How does a small protein hold on to a surface that is greasy in one place and charged all around it? That is the problem posed by our target, a nucleotidyl transferase AbiEii/AbiGii toxin family protein. Its strands display aromatic and aliphatic side chains among charged ones, and the neighboring loops and helices are rich in arginine. A binder has to cover the nonpolar parts while finding partners for any charges it takes out of water.

Here is the target: MLTQEEVKKYAHMRRLKLIDQIWKDYLQDLLLHLLYRKMPDMVFGGGTCIWKVFKGDRFSEDIDVYAVKIPEDLSVYLKKELILFGINCNLLKSKRTSNMLFLRLGISFPAHPREIILSIEMLTSPKSTKTEKRTLYSPYPDIPPIEMIVPTKEDMFTNKISAVYQRNRPRDVYDVALLLRLGTKIDMELIKRKFPKFSIESFEEKLWEKEGAWKSLEPLVVTKLPEFEEQVKYIISFFREN

And here is the starting design, a 75-residue minibinder: QEGGMSFSLRENEATIERVAEAAGLSPEEREALWDAHLQSSQERRQRIIRRLERLLDDGVPPAEILAELRAMLAA

Here is the predicted structure of the unmutated complex.
Amino acid sequence: MLTQEEVKKYAHMRRLKLIDQIWKDYLQDLLLHLLYRKMPDMVFGGGTCIWKVFKGDRFSEDIDVYAVKIPEDLSVYLKKELILFGINCNLLKSKRTSNMLFLRLGISFPAHPREIILSIEMLTSPKSTKTEKRTLYSPYPDIPPIEMIVPTKEDMFTNKISAVYQRNRPRDVYDVALLLRLGTKIDMELIKRKFPKFSIESFEEKLWEKEGAWKSLEPLVVTKLPEFEEQVKYIISFFREN
Amino acid sequence: QEGGMSFSLRENEATIERVAEAAGLSPEEREALWDAHLQSSQERRQRIIRRLERLLDDGVPPAEILAELRAMLAA
Repeated sequence: MLTQEEVKKYAHMRRLKLIDQIWKDYLQDLLLHLLYRKMPDMVFGGGTCIWKVFKGDRFSEDIDVYAVKIPEDLSVYLKKELILFGINCNLLKSKRTSNMLFLRLGISFPAHPREIILSIEMLTSPKSTKTEKRTLYSPYPDIPPIEMIVPTKEDMFTNKISAVYQRNRPRDVYDVALLLRLGTKIDMELIKRKFPKFSIESFEEKLWEKEGAWKSLEPLVVTKLPEFEEQVKYIISFFREN
Repeated sequence: QEGGMSFSLRENEATIERVAEAAGLSPEEREALWDAHLQSSQERRQRIIRRLERLLDDGVPPAEILAELRAMLAA
């Protein structure tokens, strides 16, 4: 595994400055490499996929995947493989049902004084998510290129629309705007099919509800956090022009 | 809603823990409540969390929120 000086050097390519985020970013790439070696058909999604694969600018920490079948020995496999890198992995929580696996990992190694906590969330997916193949080229030289299956930007966008309706998190407003900046096209037929009660007016109302916690995003965004009002207006302009 | 929307189990655990702790449940009772929640389908888990967060936002007392959670889990 890399030294602290080395990992800080390579994490600069992703514009990370906070040491805990730098180590989490390195460990995410390592874990994804190990996961895809075991589960080549899994779909890597969520906010961390936007961060790593679509080159988003909001740091995200959890690894979120869809799998057809979740191996019974996944935590044992990960612990064994991480030891080969000089990394100790403590399984802080492991929950498994017929449709999910949740792992909370406590990760320790000599180069860092505190345990790094990362979560892996796996869902069995019966869904028709549109996916594409992508190669992740890690900035960390000890991690090989990772062949991945990821949702399309359009599919992630509809998932973020749903998240805006379902929960009160400022990151969902940020990610909707981010996906539009990354060239995602609004597919109104898909949106109305998935959300028959969707309206621009109700969606805007839900966006505005998230203002109170907007500033909490500042440490996660590697660029300048834009003004909340500007992001809501930006998002709505795309819906009204399409 | 499709499975991508439940990529928040860590946060959902925190929501249920917040309700259960505020209602005075022991650590063992809180874990049992979380385990019961996890047995639900992904869609049902999402509905339960959305309901809890609405009740929290409305300032409903924790004991009443816990009663609602137990009712939803029992249905």

All the structures and binding changes we discuss are computed predictions, not measurements.

The binder has an opening loop and three helices. The loop lies against the target's Tyr66 and Leu123, helix 1 meets its Phe102 and Glu121, helix 2 passes its Lys95 and Met100, and helix 3 reaches its Asn99, Gln166 and Arg169. Each step makes one or two substitutions in the best binder so far, which we call the template.

## Step 1: Leu9Phe

We begin with Leu9Phe in helix 1, and predicted affinity decreases sharply. The leucine rests against the target's Phe102 and Glu121, with a backbone hydrogen bond to the latter. The variant cannot be placed reliably on the target, so we can only suspect that a rigid ring fits this spot poorly. The starting design remains the template.

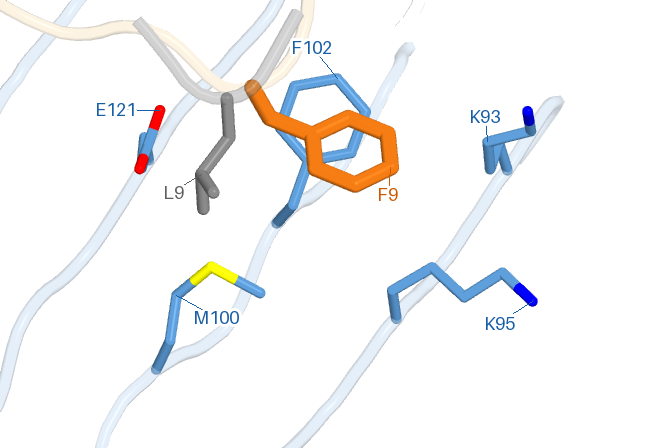
Leu9Phe, with the old side chain in gray, the new one in orange, and target residues, including Met100, Phe102 and Glu121, in blue. These views use one predicted model apiece and draw its polar contacts as dashes; the description keeps to bonds found in a majority of the models.

## Step 2: Ser6Pro

Ser6Pro, in the opening loop, is computed to be favorable. Serine grazes the target's Leu123, whereas proline brushes its Ala163, Gln166 and Arg167, and the binder's Phe7 now settles against target Gly46. Proline restricts backbone rotation, so with such light contacts the benefit may come from shaping the loop. This variant becomes the template.

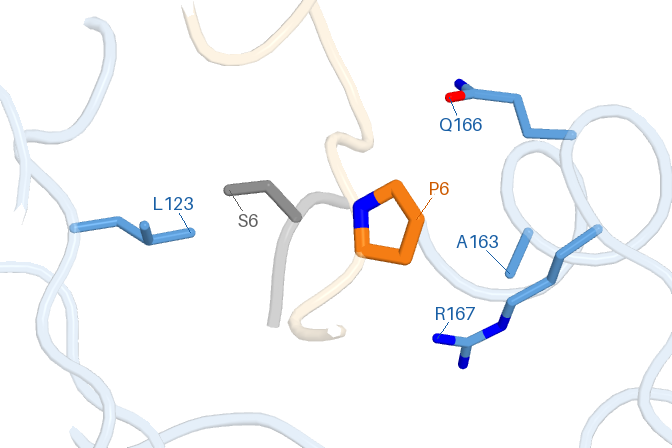
Ser6Pro with the target's Leu123, Ala163, Gln166 and Arg167.

## Step 3: Glu13Asp and Asp35Gln

With Glu13Asp in helix 1 and Asp35Gln in helix 2, computed binding goes down steeply. In the template, Glu13 forms salt bridges to the target's Lys93 and Arg104, and Asp35 forms one to its Lys95. Shortening one acid and neutralizing the other could loosen the hold on this basic patch, but there is no dependable bound structure to check, and neither change is isolated here. Both are dropped.

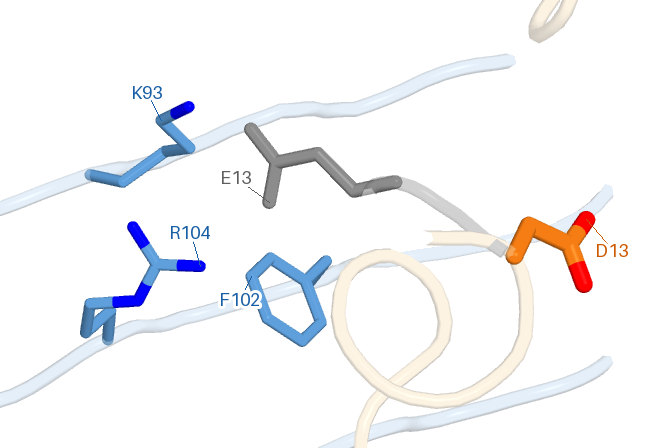
Glu13Asp, laid onto the template's pose, near the target's Lys93, Phe102 and Arg104.

## Step 4: Trp34Phe and Gln46Asn

Trp34Phe in helix 2, together with Gln46Asn in helix 3, is expected to enhance affinity. Tryptophan only skims the target's Lys95, while the smaller phenylalanine lies against its Phe102. Binder position 46 stays in marginal contact with target Gln166. Elsewhere, the binder's Arg10 gains a backbone hydrogen bond to target Glu121, and its Phe7 loses packing against target Gly46 and Val65 and a backbone hydrogen bond to target Arg167.

The meeting of two aromatic rings is an attractive explanation, but the substitutions arrive together and we cannot divide the credit. Both join Pro6 in the template.

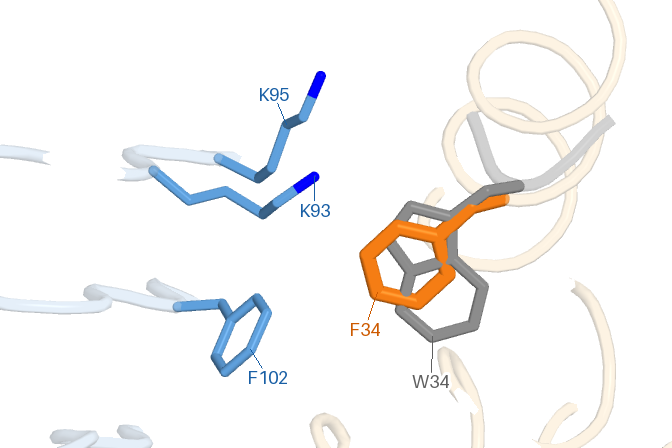
Trp34Phe beside the target's Lys93, Lys95 and Phe102.

## Step 5: Leu9Phe

Leu9Phe returns on the updated template and is computed to be unfavorable. This time we have a structure to read. The ring keeps leucine's contacts with the target's Met100, Phe102 and Glu121 and also reaches its Lys93 and Lys95, while binder Arg10 gains a salt bridge to target Glu61.

But Arg10 loses its backbone bond to Glu121, and the binder's Glu13 and Phe34 lose their packing against Lys93 and Phe102, respectively. The larger residue seems to gain contact at its neighbors' expense. Leucine stays.

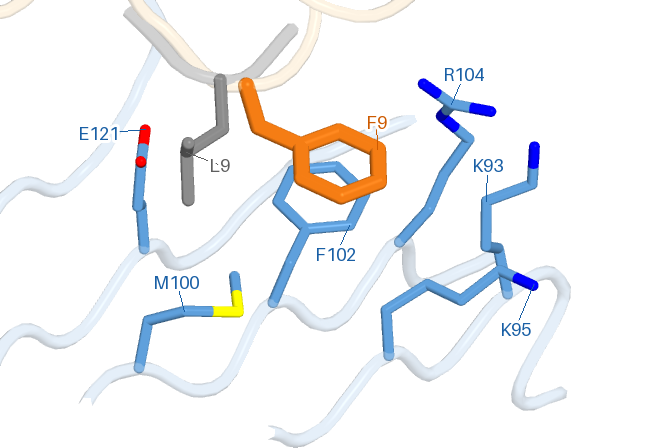
Leu9Phe among the target's Lys93, Lys95, Met100, Phe102 and Glu121.

## Step 6: Met5Asp

The Met5Asp variant is expected to be a weaker binder. This loop methionine leans on the target's Tyr66. Aspartate instead makes salt bridges to the target's Lys160 and Arg167 and backbone hydrogen bonds to its Asn159 and Arg167, but also approaches the like charge of its Asp172.

The binder shifts, gaining contacts through its Phe7 and Ser8 while its Arg10, Ser40 and Arg45 lose hydrogen bonds. The new charge pairs apparently do not repay the repulsion and rearrangement, and we keep methionine.

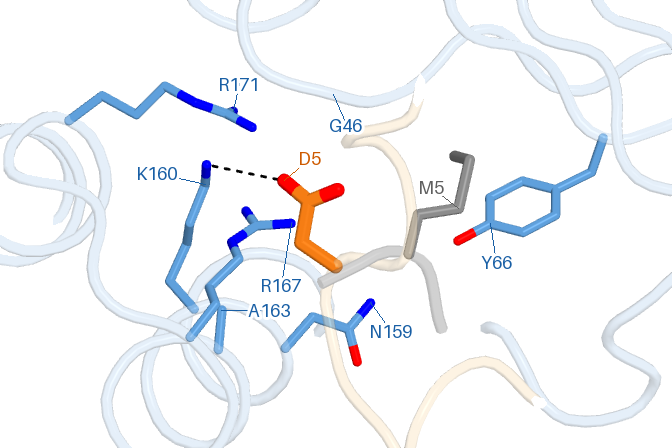
Met5Asp with target residues including Tyr66, Asn159, Lys160 and Arg167.

## Step 7: Glu2Gln and Ser41Ala

Next come two loop substitutions, Glu2Gln and Ser41Ala, and predicted affinity decreases greatly. In the template, Glu2 lies along the target's Lys194, and Ser41 just reaches its Asn99. The variant gives up a negative charge and a hydroxyl, and no convincing binding arrangement emerges. Such modest contacts do not explain so large a loss. The template is unchanged.

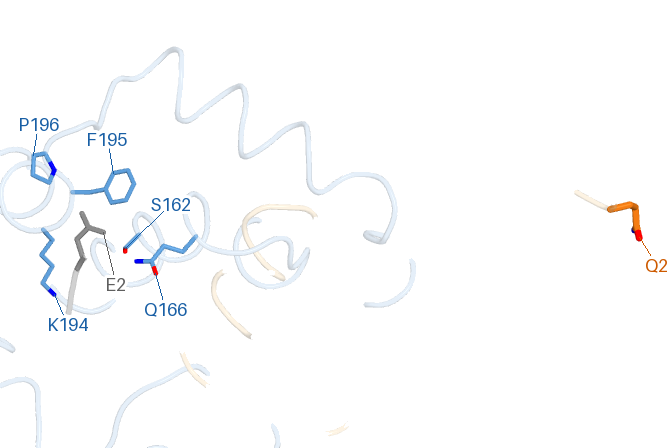
Glu2Gln, superimposed on the template's pose, near the target's Gln166, Lys194 and Phe195.

## Step 8: Arg10Ala and Arg45Phe

Combining Arg10Ala in helix 1 with Arg45Phe in helix 3 is computed to be strongly unfavorable. Arg10 pairs with the target's Asp62 and presses against its Phe102, while Arg45 hydrogen-bonds to its Asn99. Neither new side chain can make those polar interactions, which may be why the variant has no well-defined place on the target. We cannot say which loss matters more, and both arginines remain.

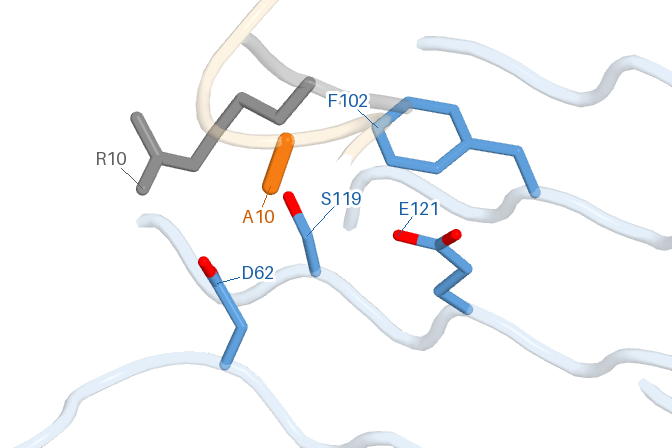
Arg10Ala with the target's Asp62, Phe102, Ser119 and Glu121.

## Step 9: Leu9Val and Glu31Arg

Leu9Val with Glu31Arg is expected to reduce affinity substantially. Valine touches the same target residues as leucine, although binder Phe34 comes away from target Phe102. In helix 2, Glu31 has a salt bridge to the target's Lys95, and the arginine replacing it finds no lasting partner. A positive charge facing a lysine is a plausible cost, but the shorter, beta-branched valine may contribute too. Neither is carried forward.

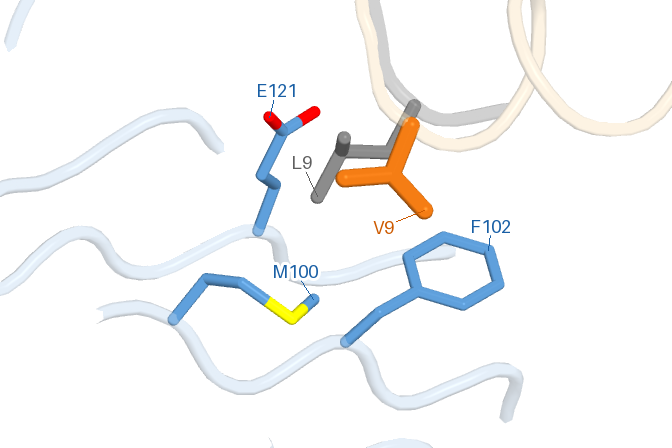
Leu9Val against the target's Met100, Phe102 and Glu121.

## Step 10: Pro6Lys and Glu53Ala

When Pro6Lys is paired with Glu53Ala, computed binding goes down. In the current template, proline nestles against the target's Ala163 and Gln166. Lysine goes elsewhere, bridging to the target's Asp64 and Glu121 and lying along its Tyr66 and Leu123, and the binder's Met5 and Ser8 also gain contacts. In helix 3, alanine removes the salt bridge to target Arg169.

Losing that bridge, proline's rigidity, or both may outweigh the gains. We stay with the template.

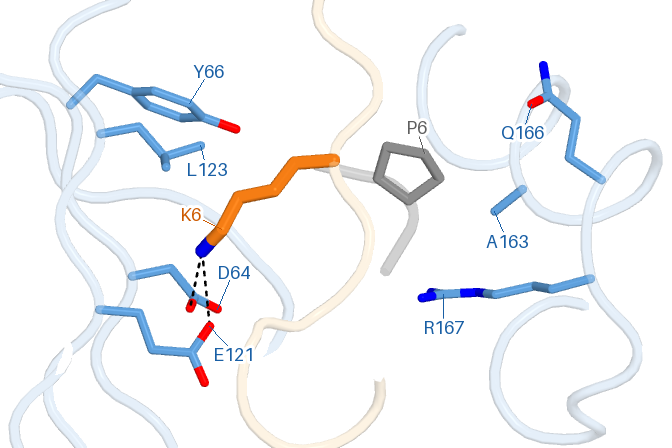
Pro6Lys with target residues including Asp64, Tyr66, Glu121, Ala163 and Gln166.

## Step 11: Phe34Tyr

Phe34Tyr adds a single hydroxyl to helix 2, and predicted affinity decreases. The ring no longer sits against the target's Phe102 and makes only glancing contact with its Lys95, much as the original tryptophan does. This suggests that the space suits a compact, wholly nonpolar ring. Phenylalanine is retained.

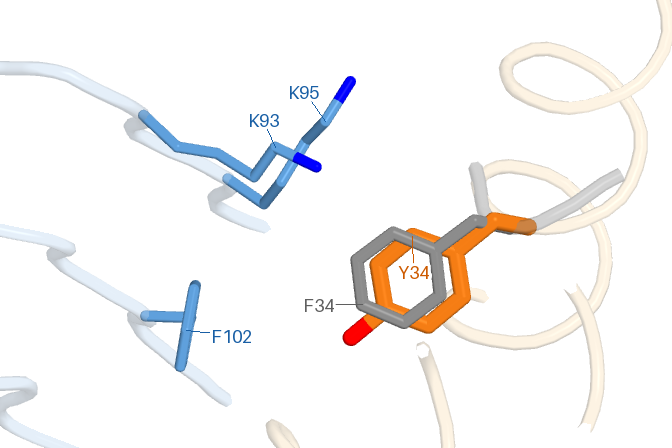
Phe34Tyr near the target's Lys93, Lys95 and Phe102.

## Step 12: Leu38Trp

With Leu38Trp, a turn further along helix 2, the design is expected to be a much weaker binder. Tryptophan keeps leucine's contacts with the target's Lys95 and Met100 and extends to its Phe102, which binder Glu13 now touches too. However, binder Phe34 loses Phe102, and binder Glu31 loses its salt bridge to Lys95. The bulky indole probably crowds out useful neighbors, and leucine keeps its place.

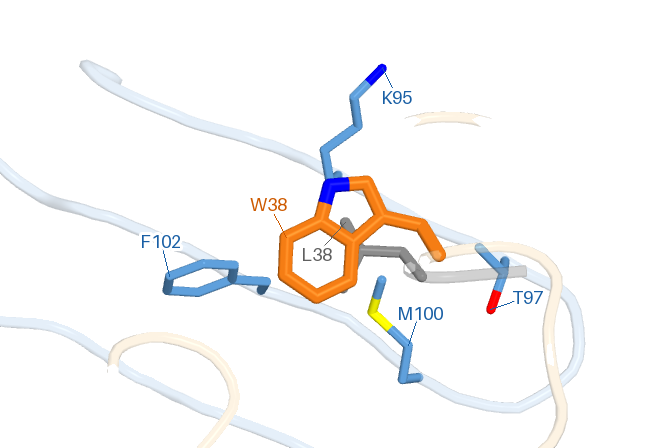
Leu38Trp among the target's Lys95, Thr97, Met100 and Phe102.

## Step 13: Gln42His

Gln42His, in helix 3, leaves predicted affinity essentially unchanged. Glutamine rests on the target's Leu123, while histidine makes no consistent contact with the target, so this bit of packing appears to contribute little. With nothing gained, the template keeps glutamine.

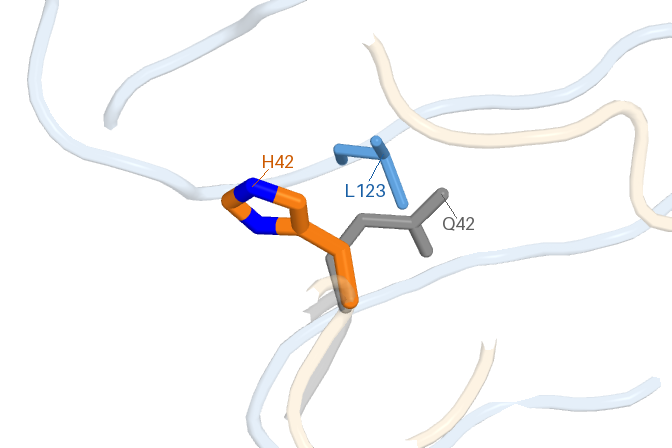
Gln42His beside the target's Leu123.

## Step 14: Arg45Lys

Arg45Lys, also in helix 3, is computed to be unfavorable. The charge is preserved, but the hydrogen bond to target Asn99 disappears, as does binder Ser40's backbone bond to the same residue. Binder Arg50 does gain a bond to the backbone of target Gln166. Arginine's longer reach and broad guanidinium group seem to offer something that charge alone cannot, so Arg45 stays.

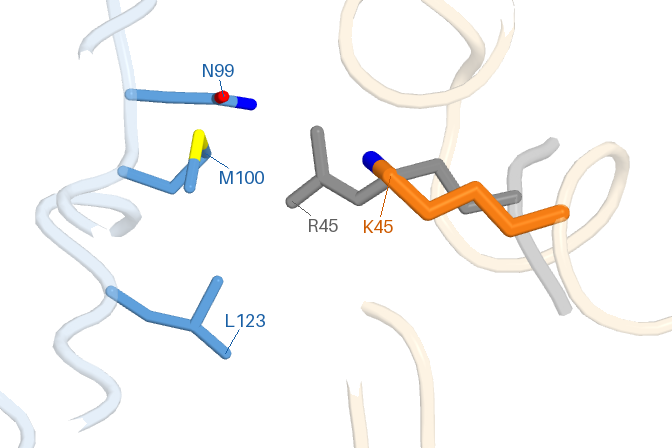
Arg45Lys with the target's Asn99, Met100 and Leu123.

## Step 15: Ser8Glu and Arg10Gln

With Ser8Glu in the opening loop and Arg10Gln just beyond it, computed binding goes down a long way. Serine makes only light contacts. Glutamate gains a salt bridge to the target's Arg171 but sits close to its Asp62 and Asp64. Glutamine keeps the contacts with target Phe102 and Glu121 and adds a hydrogen bond to target Ser119, yet loses the salt bridge to Asp62.

Together they add an acid and remove a base beside an acidic patch, a likely electrostatic penalty. Both are set aside.

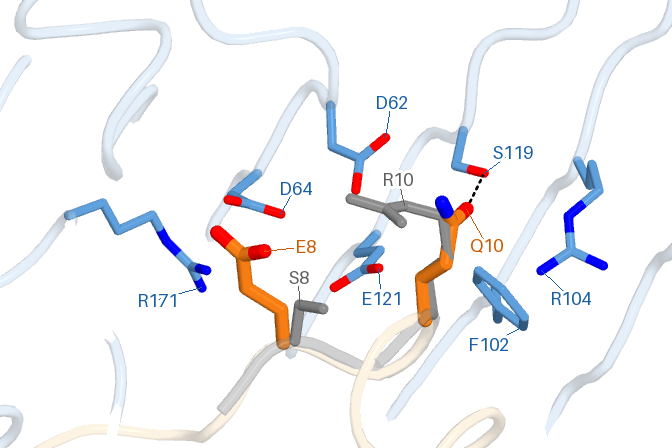
Arg10Gln and Ser8Glu with target residues including Asp62, Asp64, Ser119 and Arg171.

## Step 16: Leu9Ala

Leu9Ala is expected to reduce affinity. Alanine still meets the target's Phe102 and Glu121 but falls short of its Met100, and binder Arg10 loses its backbone bond to Glu121. Taken with the phenylalanine and valine variants, this suggests that leucine has the length to fill the space without disturbing its neighbors. It remains in the template.

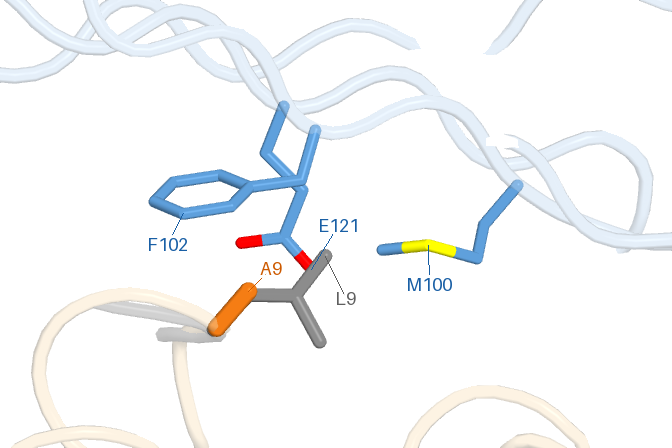
Leu9Ala facing the target's Met100, Phe102 and Glu121.

## Step 17: Glu13Asp

Now Glu13Asp appears alone, and predicted affinity decreases. Aspartate keeps the salt bridge to the target's Lys93 but loses the packing there and the bridge to its Arg104, while binder Phe34 picks up contact with target Lys95. Glutamate's extra methylene probably lets one acid serve both bases. The loss is smaller than in step 3, hinting that Asp35Gln also costs something, although the templates differ. We keep glutamate.

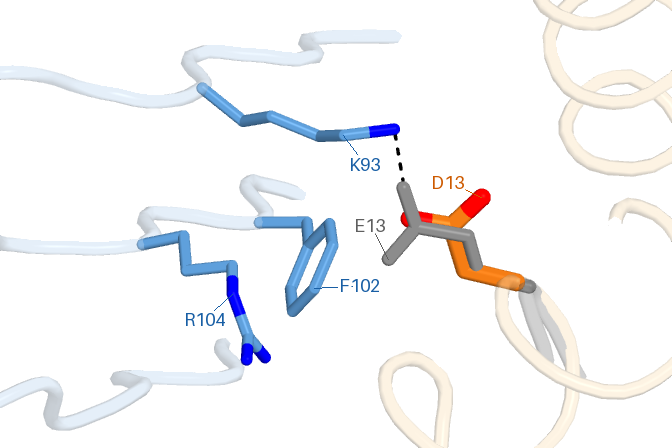
Glu13Asp with the target's Lys93, Phe102 and Arg104.

## Step 18: Glu31Tyr

For Glu31Tyr, in helix 2, computed binding goes down. Glutamate both lies against the target's Lys95 and pairs with its charge, whereas tyrosine forms no persistent contact. Arginine also fails to engage from here in step 9, so the position appears to prefer an acid. The substitution is not adopted.

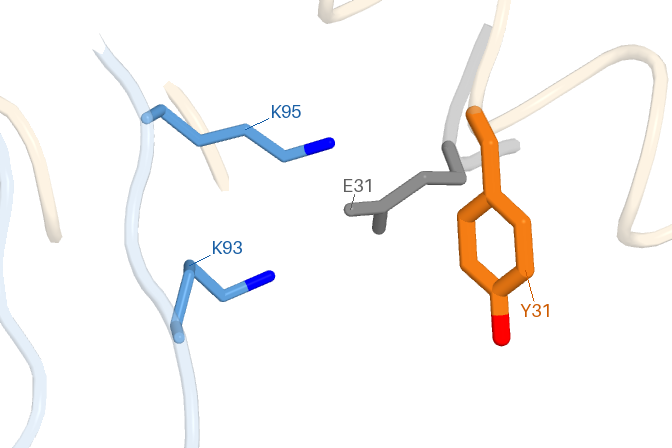
Glu31Tyr near the target's Lys93 and Lys95.

## What this target wants

The best design overall is the template from step 4, carrying Ser6Pro, Trp34Phe and Gln46Asn. Its interface is predicted with confidence, and it is expected to be a much stronger binder than the starting design.

Here is its sequence: QEGGMPFSLRENEATIERVAEAAGLSPEEREALFDAHLQSSQERRNRIIRRLERLLDDGVPPAEILAELRAMLAA

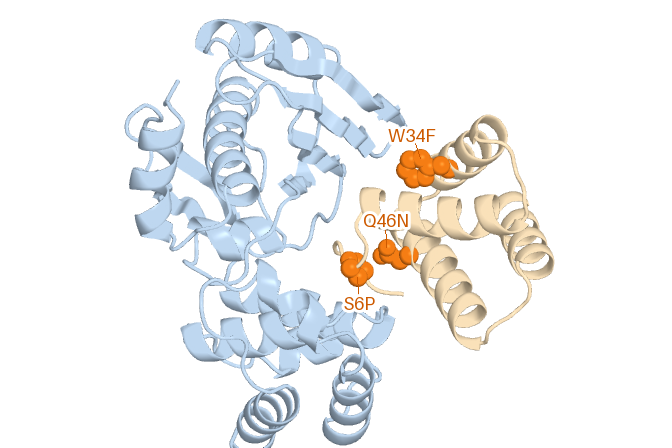
The whole final complex, with the target in pale blue, the binder in pale orange, and the side chains changed by Ser6Pro, Trp34Phe and Gln46Asn as orange spheres.

The predictions favor a closely fitted nonpolar center, with the binder's Leu9, Phe34 and Leu38 sharing the surface around the target's Met100 and Phe102. In the binder's opening loop, they favor methionine at position 5, against target Tyr66, and proline at position 6, against target Ala163 and Gln166.

Around that center, they favor polar side chains with matching charge and enough reach. The binder's Glu13 spans the target's Lys93 and Arg104, its Glu31 pairs with target Lys95, and its Arg45 hydrogen-bonds to target Asn99. The case for arginine at binder position 10, facing target Asp62, and for acids at positions 35 and 53 rests on paired substitutions and is less certain. Binder Glu11 bridges to target Arg169 and Arg171 but is never varied, while position 42 tolerates histidine.

What the predictions disfavor is extra bulk at binder positions 9 and 38, too small a side chain at 9, a hydroxyl on the ring at 34, shorter charged residues at 13 and 45, and new acids near the target's aspartates. Several variants add contacts and still lose predicted affinity, so on this surface we judge a side chain both by what it touches and by what it lets its neighbors keep.